# Tuning a minibinder against a flavodoxin-like protein

The target, a flavodoxin-like domain-containing protein: MKALVIYHSQEHGNTELMAQAVADGLKESGLQVVTLNTNEDRLDCSTYPHFSCIAIGTPDYFSYLAGGLKMFLDDHYIEEQRGMEGMFNKPVALFYSHGGGGKVRQPLVSLFKRLGPIVGEPVESYLKPTEKVLERCRKLGRVLAAAAK

The starting binder, 64 residues long: GLEQTPSYLRLSAELTEAGFSEESKARQLRITVAFMRKPAARKALRDALRAAYGPGAGDDVDDQ

Computed backbone of the complex, before any changes:
């Protein structure tokens, strides 16, 4: 059983730290995890049906998600329009970082709830994640894994 | 080269451990290599913007 953790972050950035913690929680639950940072990579969405669950993470860029995640949504839409099966109804977990009010939460939820049920409470970090925030990310990964079974 | 970077090697190992076919892995990694060439261009653009407009121009805000 496979999980995707797709996120946008600068190298060693706050969202990447959160993504690693979510991935750790998924691995602790026995899932195989593929991690992908949209700052440096682009998912081959023809592989999307093979994942049983998805975790999505973004910094708050102008009260919105990072552009790399919108590119993922565009690629996902294109594969789905071509008739690919298995593009929906997978559990989704969300996480985000910010330096202000965290207004990215609303569009993150609104856009990604279309891919499947949002599981667990989205995890927020104000600036660098504290150890408490990282533990919440690990728990989110465990919750996501349980929902995928 | 790019195929020796930690990011490439990590992704290659994760795809293998997850049981993706060699064809699927190769396809993803070709996209990964092609996309990785863009970070150097983005860094050059950020450096040029800083030189022209001052500190912070062109930075991603993930850590700010």
């Amino acid at each position: 059983m496979k999980a995707l953790v797709i996120y946008h972050s600068q190298e060693h950035g706050n969202t990447e730290l959160m993504a690693q913690a979510v991935a750790d929680g998924l691995k602790e639950s026995g899932l195989q995890v593929v991690t992908l940072n949209t700052n440096e990579d682009r998912l081959d969405c023809s592989t999307y049906p093979h994942f049983s669950c998805i975790a999505i993470g973004t910094p708050d860029y102008f009260s919105y998600l990072a552009g790399g995640l919108k590119m993922f949504l565009d690629d996902h839409y294109i594969e789905e329009q071509r008739g690919m099966e298995g593009m929906f109804n997978k559990p989704v977990a969300l996480f985000y970082s910010h330096g202000g009010g965290g207004k990215v939460r609303q569009p993150l939820v609104s856009l990604f709830k279309r891919l499947g049920p949002i599981v667990g409470e989205p995890v927020e970090s104000y600036l660098k994640p504290t150890e408490k925030v990282l533990e919440r990310c690990r728990k989110l990964g465990r919750v996501l894994a349980a929902a995928a079974k | 080269g790019l195929e020796q970077t930690p990011s490439y090697l990590r992704l290659s190992a994760e795809l293998t451990e997850a049981g993706f076919s060699e064809e699927s892995k190769a396809r993803q990694l070709r996209i990964t290599v092609a996309f990785m060439r863009k970070p150097a261009a983005r860094k050059a653009l950020r450096d040029a913007l800083r030189a022209a407009y001052g500190p912070g121009a062109g930075d991603d805000v993930d850590d700010q």

The site centres on a target strand carrying Val34 and Thr35 and a polar loop running from Thr38 to Asp44. Beside them, target Lys2, Thr47, His50 and Phe51 form a patch for binder Phe20. Two binder helices cover this surface, while the acidic tail initially reaches toward target Gln10 and Asn14.

All structures and binding effects here are computed predictions, not measurements. Each step modifies the incumbent, the best design so far. Residues belong to the binder unless marked as the target's.

## 1. Gly1Gln/Glu14Gln/Ile31Arg

Problem: Gly1 has no stable contact. Glu14, in helix 1, lies against target Val34 and hydrogen-bonds to target Thr35. Ile31, in helix 2, rests on target Arg42 and Asp44. Is binding gained or reduced with Gly1Gln/Glu14Gln/Ile31Arg?

Solution: Reduced, by prediction, so the incumbent stays. No reliable bound arrangement emerges, and this step cannot separate the three changes.

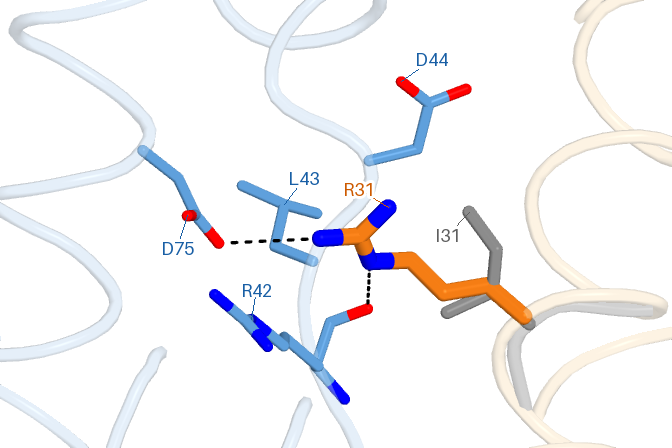
Ile31Arg near target Arg42 and Asp44, with the old side chain gray, the new one orange and target residues blue. The close-ups each come from a single predicted structure, whose polar contacts are dashed; the discussion ignores those that don't recur across predictions.

## 2. Arg10Lys

Problem: Arg10, in helix 1, hydrogen-bonds to the backbone and side chain of target Thr35. Would dropping Arg10Lys mean missing a better binder?

Solution: No, drop it; predicted binding declines sharply, and the binder's placement becomes uncertain. Lysine keeps the charge, so what matters is probably arginine's reach and its flat guanidinium group, which can engage neighbouring acceptors together.

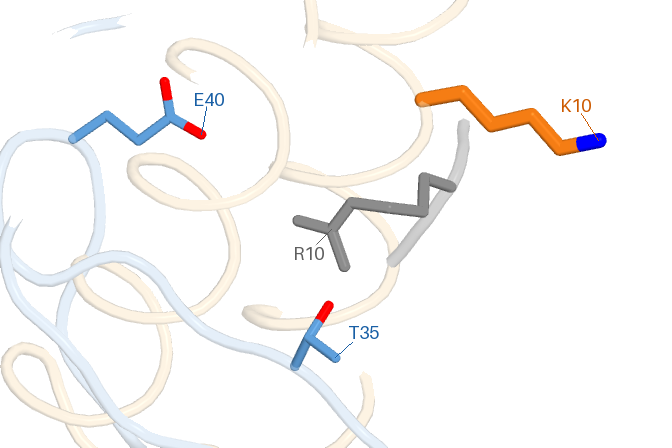
Arg10Lys, laid onto the earlier pose, with target Thr35 and Glu40.

## 3. Arg10Ser

Problem: The same arginine, bonded to target Thr35, becomes a small polar residue. Briefly: Arg10Ser and binding?

Solution: It severely impairs predicted binding and is discarded. There is no dependable pose to inspect, but serine is probably too short to reach target Thr35.

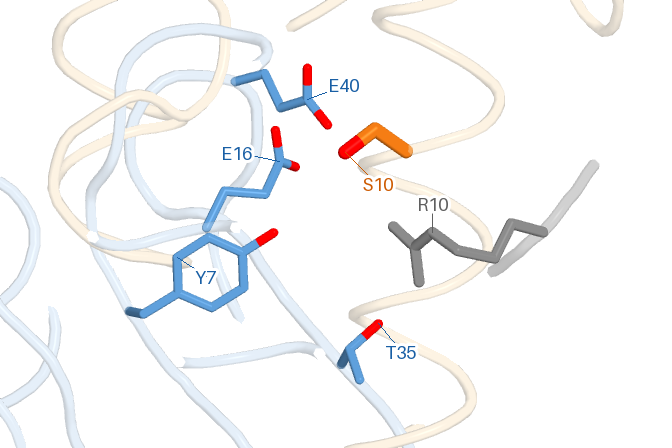
Arg10Ser, laid onto the earlier pose, with target Tyr7, Glu16, Thr35 and Glu40.

## 4. Arg10Asn/Ala18His/Gln64Asn

Problem: Arg10 bonds to target Thr35. Ala18, in helix 1, touches target Lys2 and offers it a backbone hydrogen bond, while terminal Gln64 grazes target Gly99 and Leu127. Would swapping in Arg10Asn/Ala18His/Gln64Asn be an upgrade?

Solution: No, a large predicted downgrade, with no convincing complex. Losing Arg10 could be enough to explain it, so the other changes remain unjudged. None is kept.

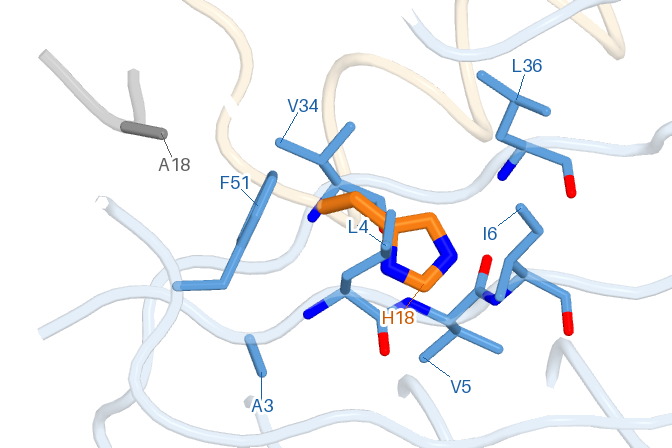
Ala18His, laid onto the earlier pose, with target residues including Leu4, Val34 and Phe51.

## 5. Leu2Phe

Problem: Leu2, in the opening loop, has no lasting contact with the target. If built, would the Leu2Phe variant beat the incumbent?

Solution: Probably not; it is predicted to fall far short and is set aside. Its docking is uncertain, and the contacts do not explain the loss.

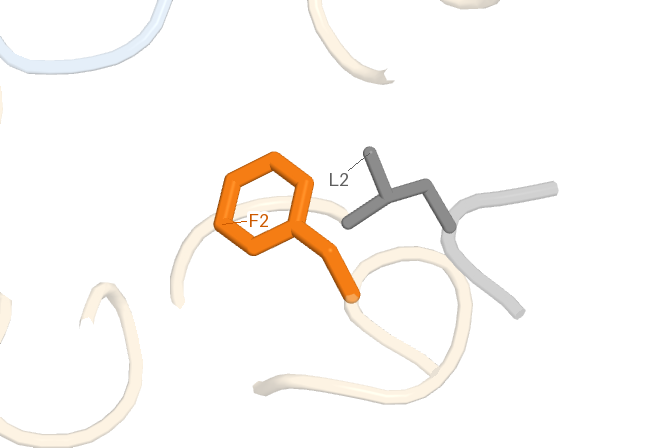
Leu2Phe, laid onto the earlier pose, with no target residue near enough to draw.

## 6. Leu11Lys

Problem: Leu11, in helix 1, lightly brushes target Val34, Thr35 and Asp41. After Leu11Lys, does the binder bind more or less avidly?

Solution: Less avidly, the prediction suggests, so leucine stays. No clear pose emerges. A charge may be costly here because it would be partly shielded from water beside target Val34.

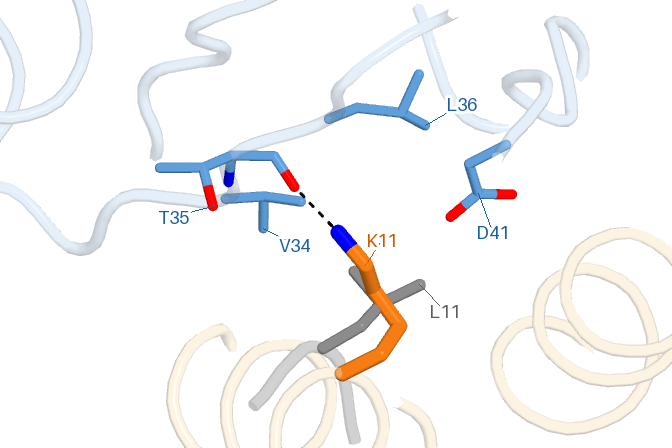
Leu11Lys with target Val34, Thr35, Leu36 and Asp41.

## 7. Asp60Ile

Problem: Asp60, in the tail, leans on target Gln10. Is binding gained or reduced with Asp60Ile?

Solution: Neither; predicted binding is about unchanged, and the incumbent stays. The binder shifts, Ile60 skims target Tyr61, and Asp62 loses its backbone bond to target Asn14 and its contact with target Pro59. These tail contacts seem to contribute little.

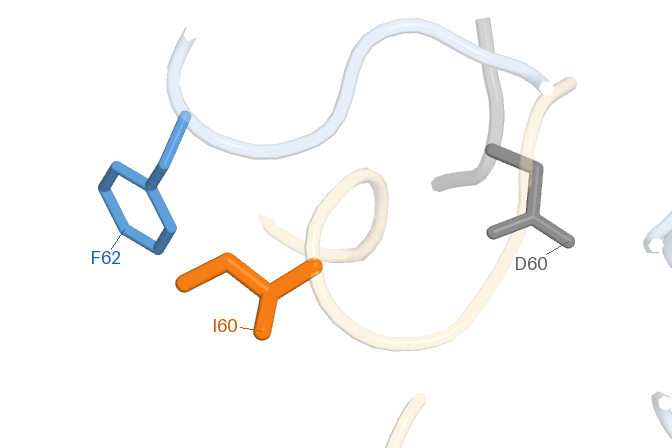
Asp60Ile near target Phe62, with the old binder laid onto the new pose.

## 8. Glu14Gln

Problem: Glu14 sits against target Val34 and bonds to the backbone and side chain of target Thr35. Would passing over Glu14Gln alone mean missing a better binder?

Solution: Yes, keep it; it is predicted to bind better and becomes the incumbent. Gln14 retains those contacts, while the pose shifts and Asp62 loses the same contacts as in step 7. A neutral amide plausibly costs less to bury against the strand than a carboxylate, especially near an acidic loop.

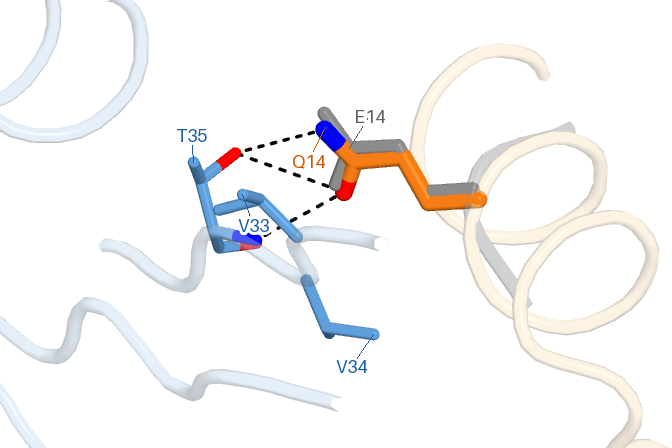
Glu14Gln with target Val33, Val34 and Thr35.

## 9. Ile31Arg

Problem: Ile31 nestles against target Arg42 and Asp44. Briefly: Ile31Arg alone and binding?

Solution: It impairs predicted binding, so isoleucine stays. The complex is poorly defined, but a long cation may fit badly beside target Arg42, even with acids nearby. This change may also have masked the benefit of Glu14Gln in step 1.

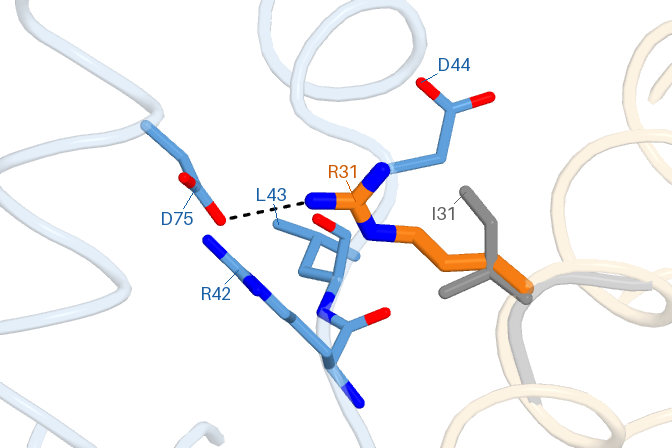
Ile31Arg with target Arg42, Leu43, Asp44 and Asp75.

## 10. Thr32Gln

Problem: Thr32, in helix 2, touches and hydrogen-bonds to target Asp41. Suppose someone swapped in Thr32Gln. Would that be an upgrade?

Solution: No, a predicted downgrade, and the incumbent stands. In a shifted pose, Gln32 still touches target Asp41 but bonds through its own backbone. Gln28 gains a bond to that aspartate and loses packing against target Asp44. The trade is apparently unfavorable here.

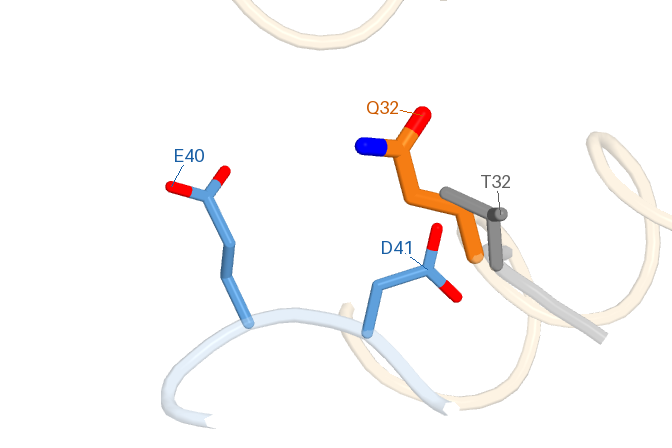
Thr32Gln with target Glu40 and Asp41.

## 11. Leu15Phe/Ala18Tyr/Arg27Ile

Problem: In helix 1, Leu15 meets target Val34 and Ala18 meets target Lys2. Arg27, in helix 2, forms a salt bridge with target Asp44 and a hydrogen bond with target Ser46. If built, would Leu15Phe/Ala18Tyr/Arg27Ile beat the incumbent?

Solution: Probably not; its computed binding falls far short, and it is discarded. No trustworthy pose remains. Aromatic crowding or the missing salt bridge could be responsible, but neither is isolated.

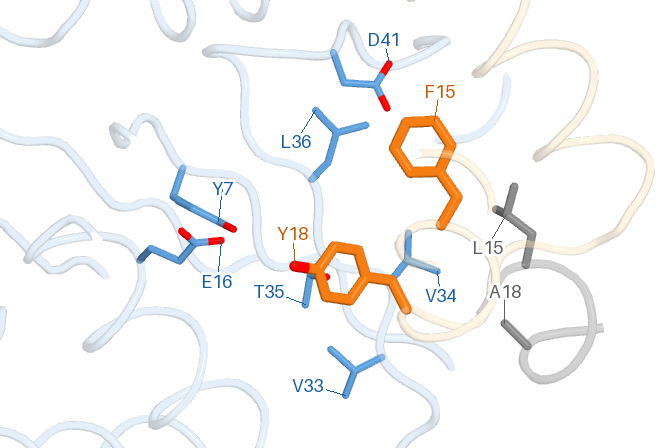
Ala18Tyr and Leu15Phe, laid onto the earlier pose, with target residues including Val34, Thr35 and Leu36.

## 12. Ser24Glu

Problem: Ser24, in helix 2, has no regular partner on the target. After Ser24Glu, does the binder bind more or less avidly?

Solution: Apparently neither; modelled binding looks about the same, and the incumbent stays. Glu24 reaches target His50, touching it and forming a hydrogen bond. That gain may only offset the cost of pulling glutamate away from water.

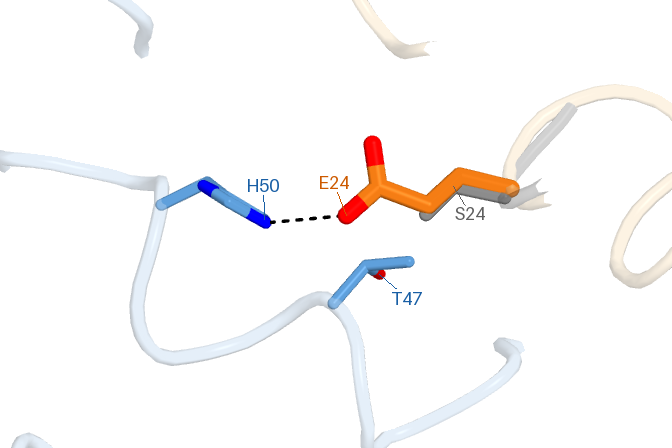
Ser24Glu with target Thr47 and His50.

## 13. Ser7Gln/Leu11Ala/Gln28Thr

Problem: In helix 1, Ser7 hydrogen-bonds to target Glu40 and Leu11 grazes the target strand. Gln28, in helix 2, bonds to the backbone of target Arg42 and Asp44 and lies against target Leu43 and Asp44. Is binding gained or reduced with Ser7Gln/Leu11Ala/Gln28Thr?

Solution: Greatly reduced, by prediction, so none is kept. The binder has no settled placement. Threonine may be too short to reach the loop backbone, though either other change could contribute.

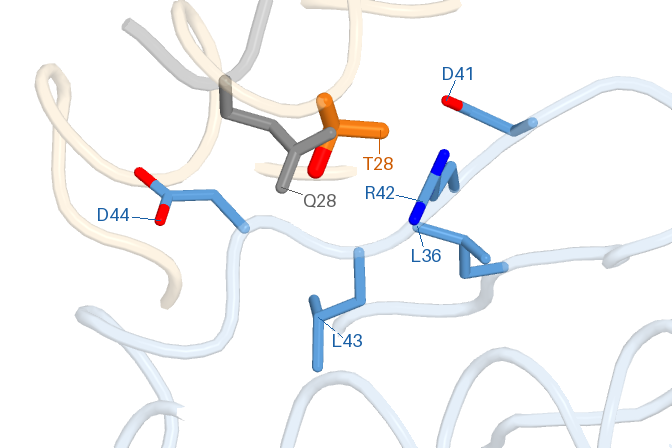
Gln28Thr, laid onto the earlier pose, with target Leu36 and Asp41 through Asp44.

## 14. Ser24Glu/Thr32Gln/Leu45Arg

Problem: Along helix 2, Thr32 bonds to target Asp41, while Ser24 and Leu45 lack stable contacts. Would dropping Ser24Glu/Thr32Gln/Leu45Arg mean missing a better binder?

Solution: Yes, keep it; predicted binding improves, and all three changes enter the incumbent. Glu24 touches target Thr47 and bonds to target His50, Gln32 bonds to target Asp41, and Arg45 finds no lasting partner. As the pose shifts, Arg10 gains a salt bridge with target Glu40, Phe35 meets target Asn39, and Gln28 trades packing against target Asp44 for a bond to target Asp41.

Alone, Ser24Glu is neutral and Thr32Gln harmful. The changes may cooperate, or Arg45 may help indirectly through its charge, but no single change can take the credit.

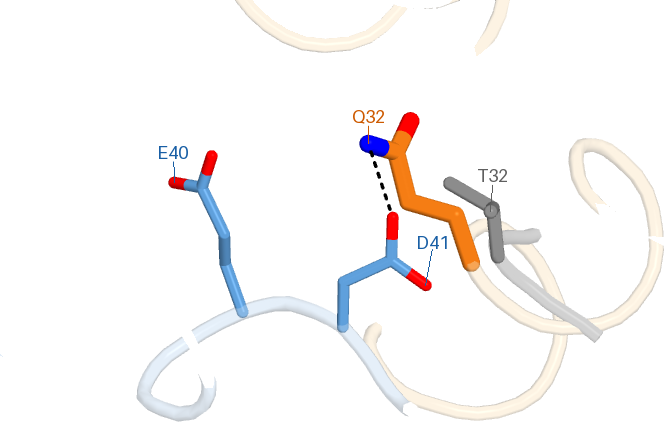
Thr32Gln with target Glu40 and Asp41.

## 15. Pro39Lys

Problem: Pro39 sits in helix 2 without a consistent target contact. Briefly: Pro39Lys and binding?

Solution: It improves predicted binding and joins the incumbent. Lys39 hydrogen-bonds to the backbone and side chain of target Asn39, and in the adjusted pose the backbone of Gln32 also bonds to target Asp41. Lysine probably helps by placing a charged donor beside an acidic loop; removing proline may also steady the helix.

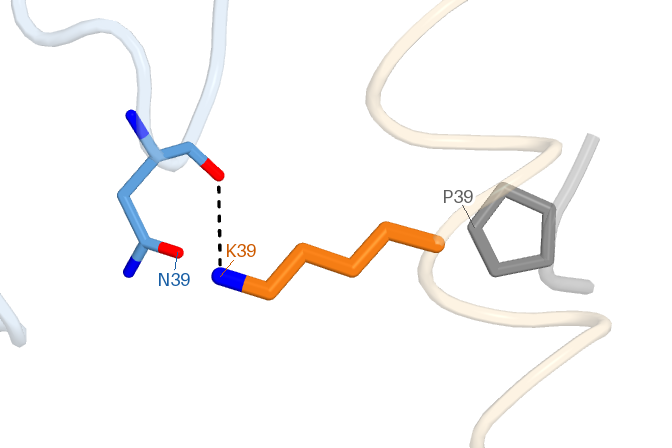
Pro39Lys with target Asn39.

## 16. Arg27His/Gln28Met/Asp63Gln

Problem: Arg27 pairs with target Asp44 and bonds to target Ser46. Gln28 bonds to target Asp41 and the backbone of target Arg42 and Asp44. Asp63, in the tail, now has no steady partner. Would swapping in Arg27His/Gln28Met/Asp63Gln be an upgrade?

Solution: No, a large predicted downgrade, and the incumbent stands. His27 offers target Asp44 only a hydrogen bond, and Met28 merely rests against target Asp44 and Thr47. Ser7 loses its bond to target Glu40, and Phe20 and Glu24 leave target Thr47. New contacts, including a salt bridge from Arg10 to target Asp41, do not compensate. The lost polar contacts at 27 and 28 are a likely cause, though the changes are not separated.

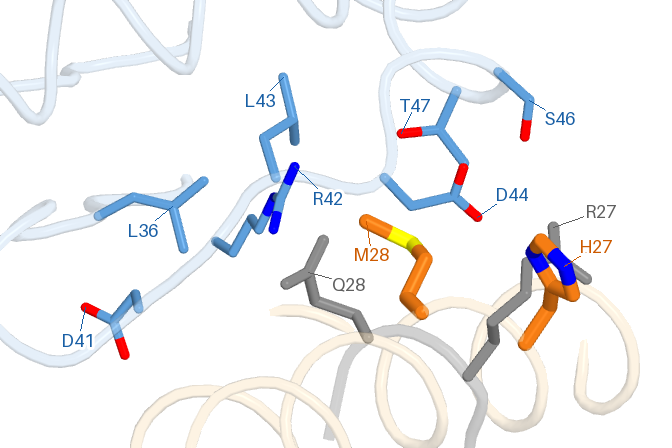
Gln28Met and Arg27His with target residues including Asp41, Asp44, Ser46 and Thr47.

## 17. Gln64Val

Problem: Gln64, at the tail's tip, has no persistent contact. If built, would the Gln64Val variant beat the incumbent?

Solution: Probably not; they are predicted to be about even, so glutamine stays. Val64 only brushes target Asn39 and Met71, presumably too lightly to matter.

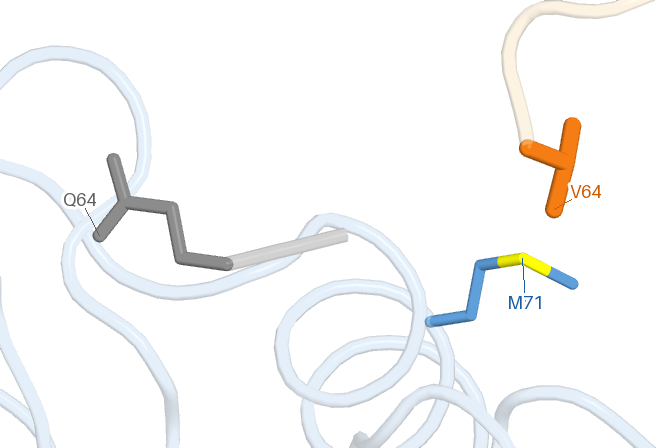
Gln64Val near target Met71, with the old binder laid onto the new pose.

## What this target wants

The best design carries Glu14Gln/Ser24Glu/Thr32Gln/Pro39Lys/Leu45Arg. It is predicted to bind far better than the start, with a confidently modelled interface.

Its sequence: GLEQTPSYLRLSAQLTEAGFSEEEKARQLRIQVAFMRKKAARKARRDALRAAYGPGAGDDVDDQ

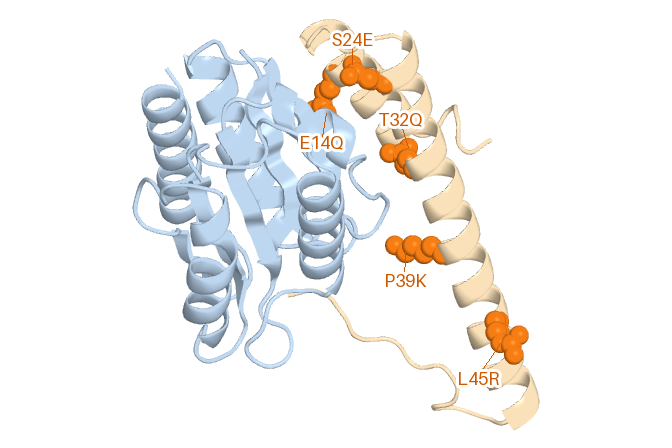
The final complex, with the target pale blue, the binder pale orange and side chains that differ from the start as orange spheres.

Along the target strand, the predictions favor arginine at binder position 10 and neutral glutamine at 14, both bonding to target Thr35. Nonpolar contacts come from Leu15, Ala18, Phe20, Ile31 and Phe35, although of these only Ile31 is tested alone.

Along the target's acidic loop, they favor long hydrogen-bond donors: Lys39 for target Asn39 and, on evidence from combined changes, Arg27 for target Asp44 and Gln28 for the loop backbone. Glu24, Gln32 and Arg45 are supported only as a set.

The predictions argue against replacing Arg10, even with lysine, putting positive charge at 11 or 31, or placing phenylalanine at 2. The hydrophobic changes tried in the tail bring no predicted gain.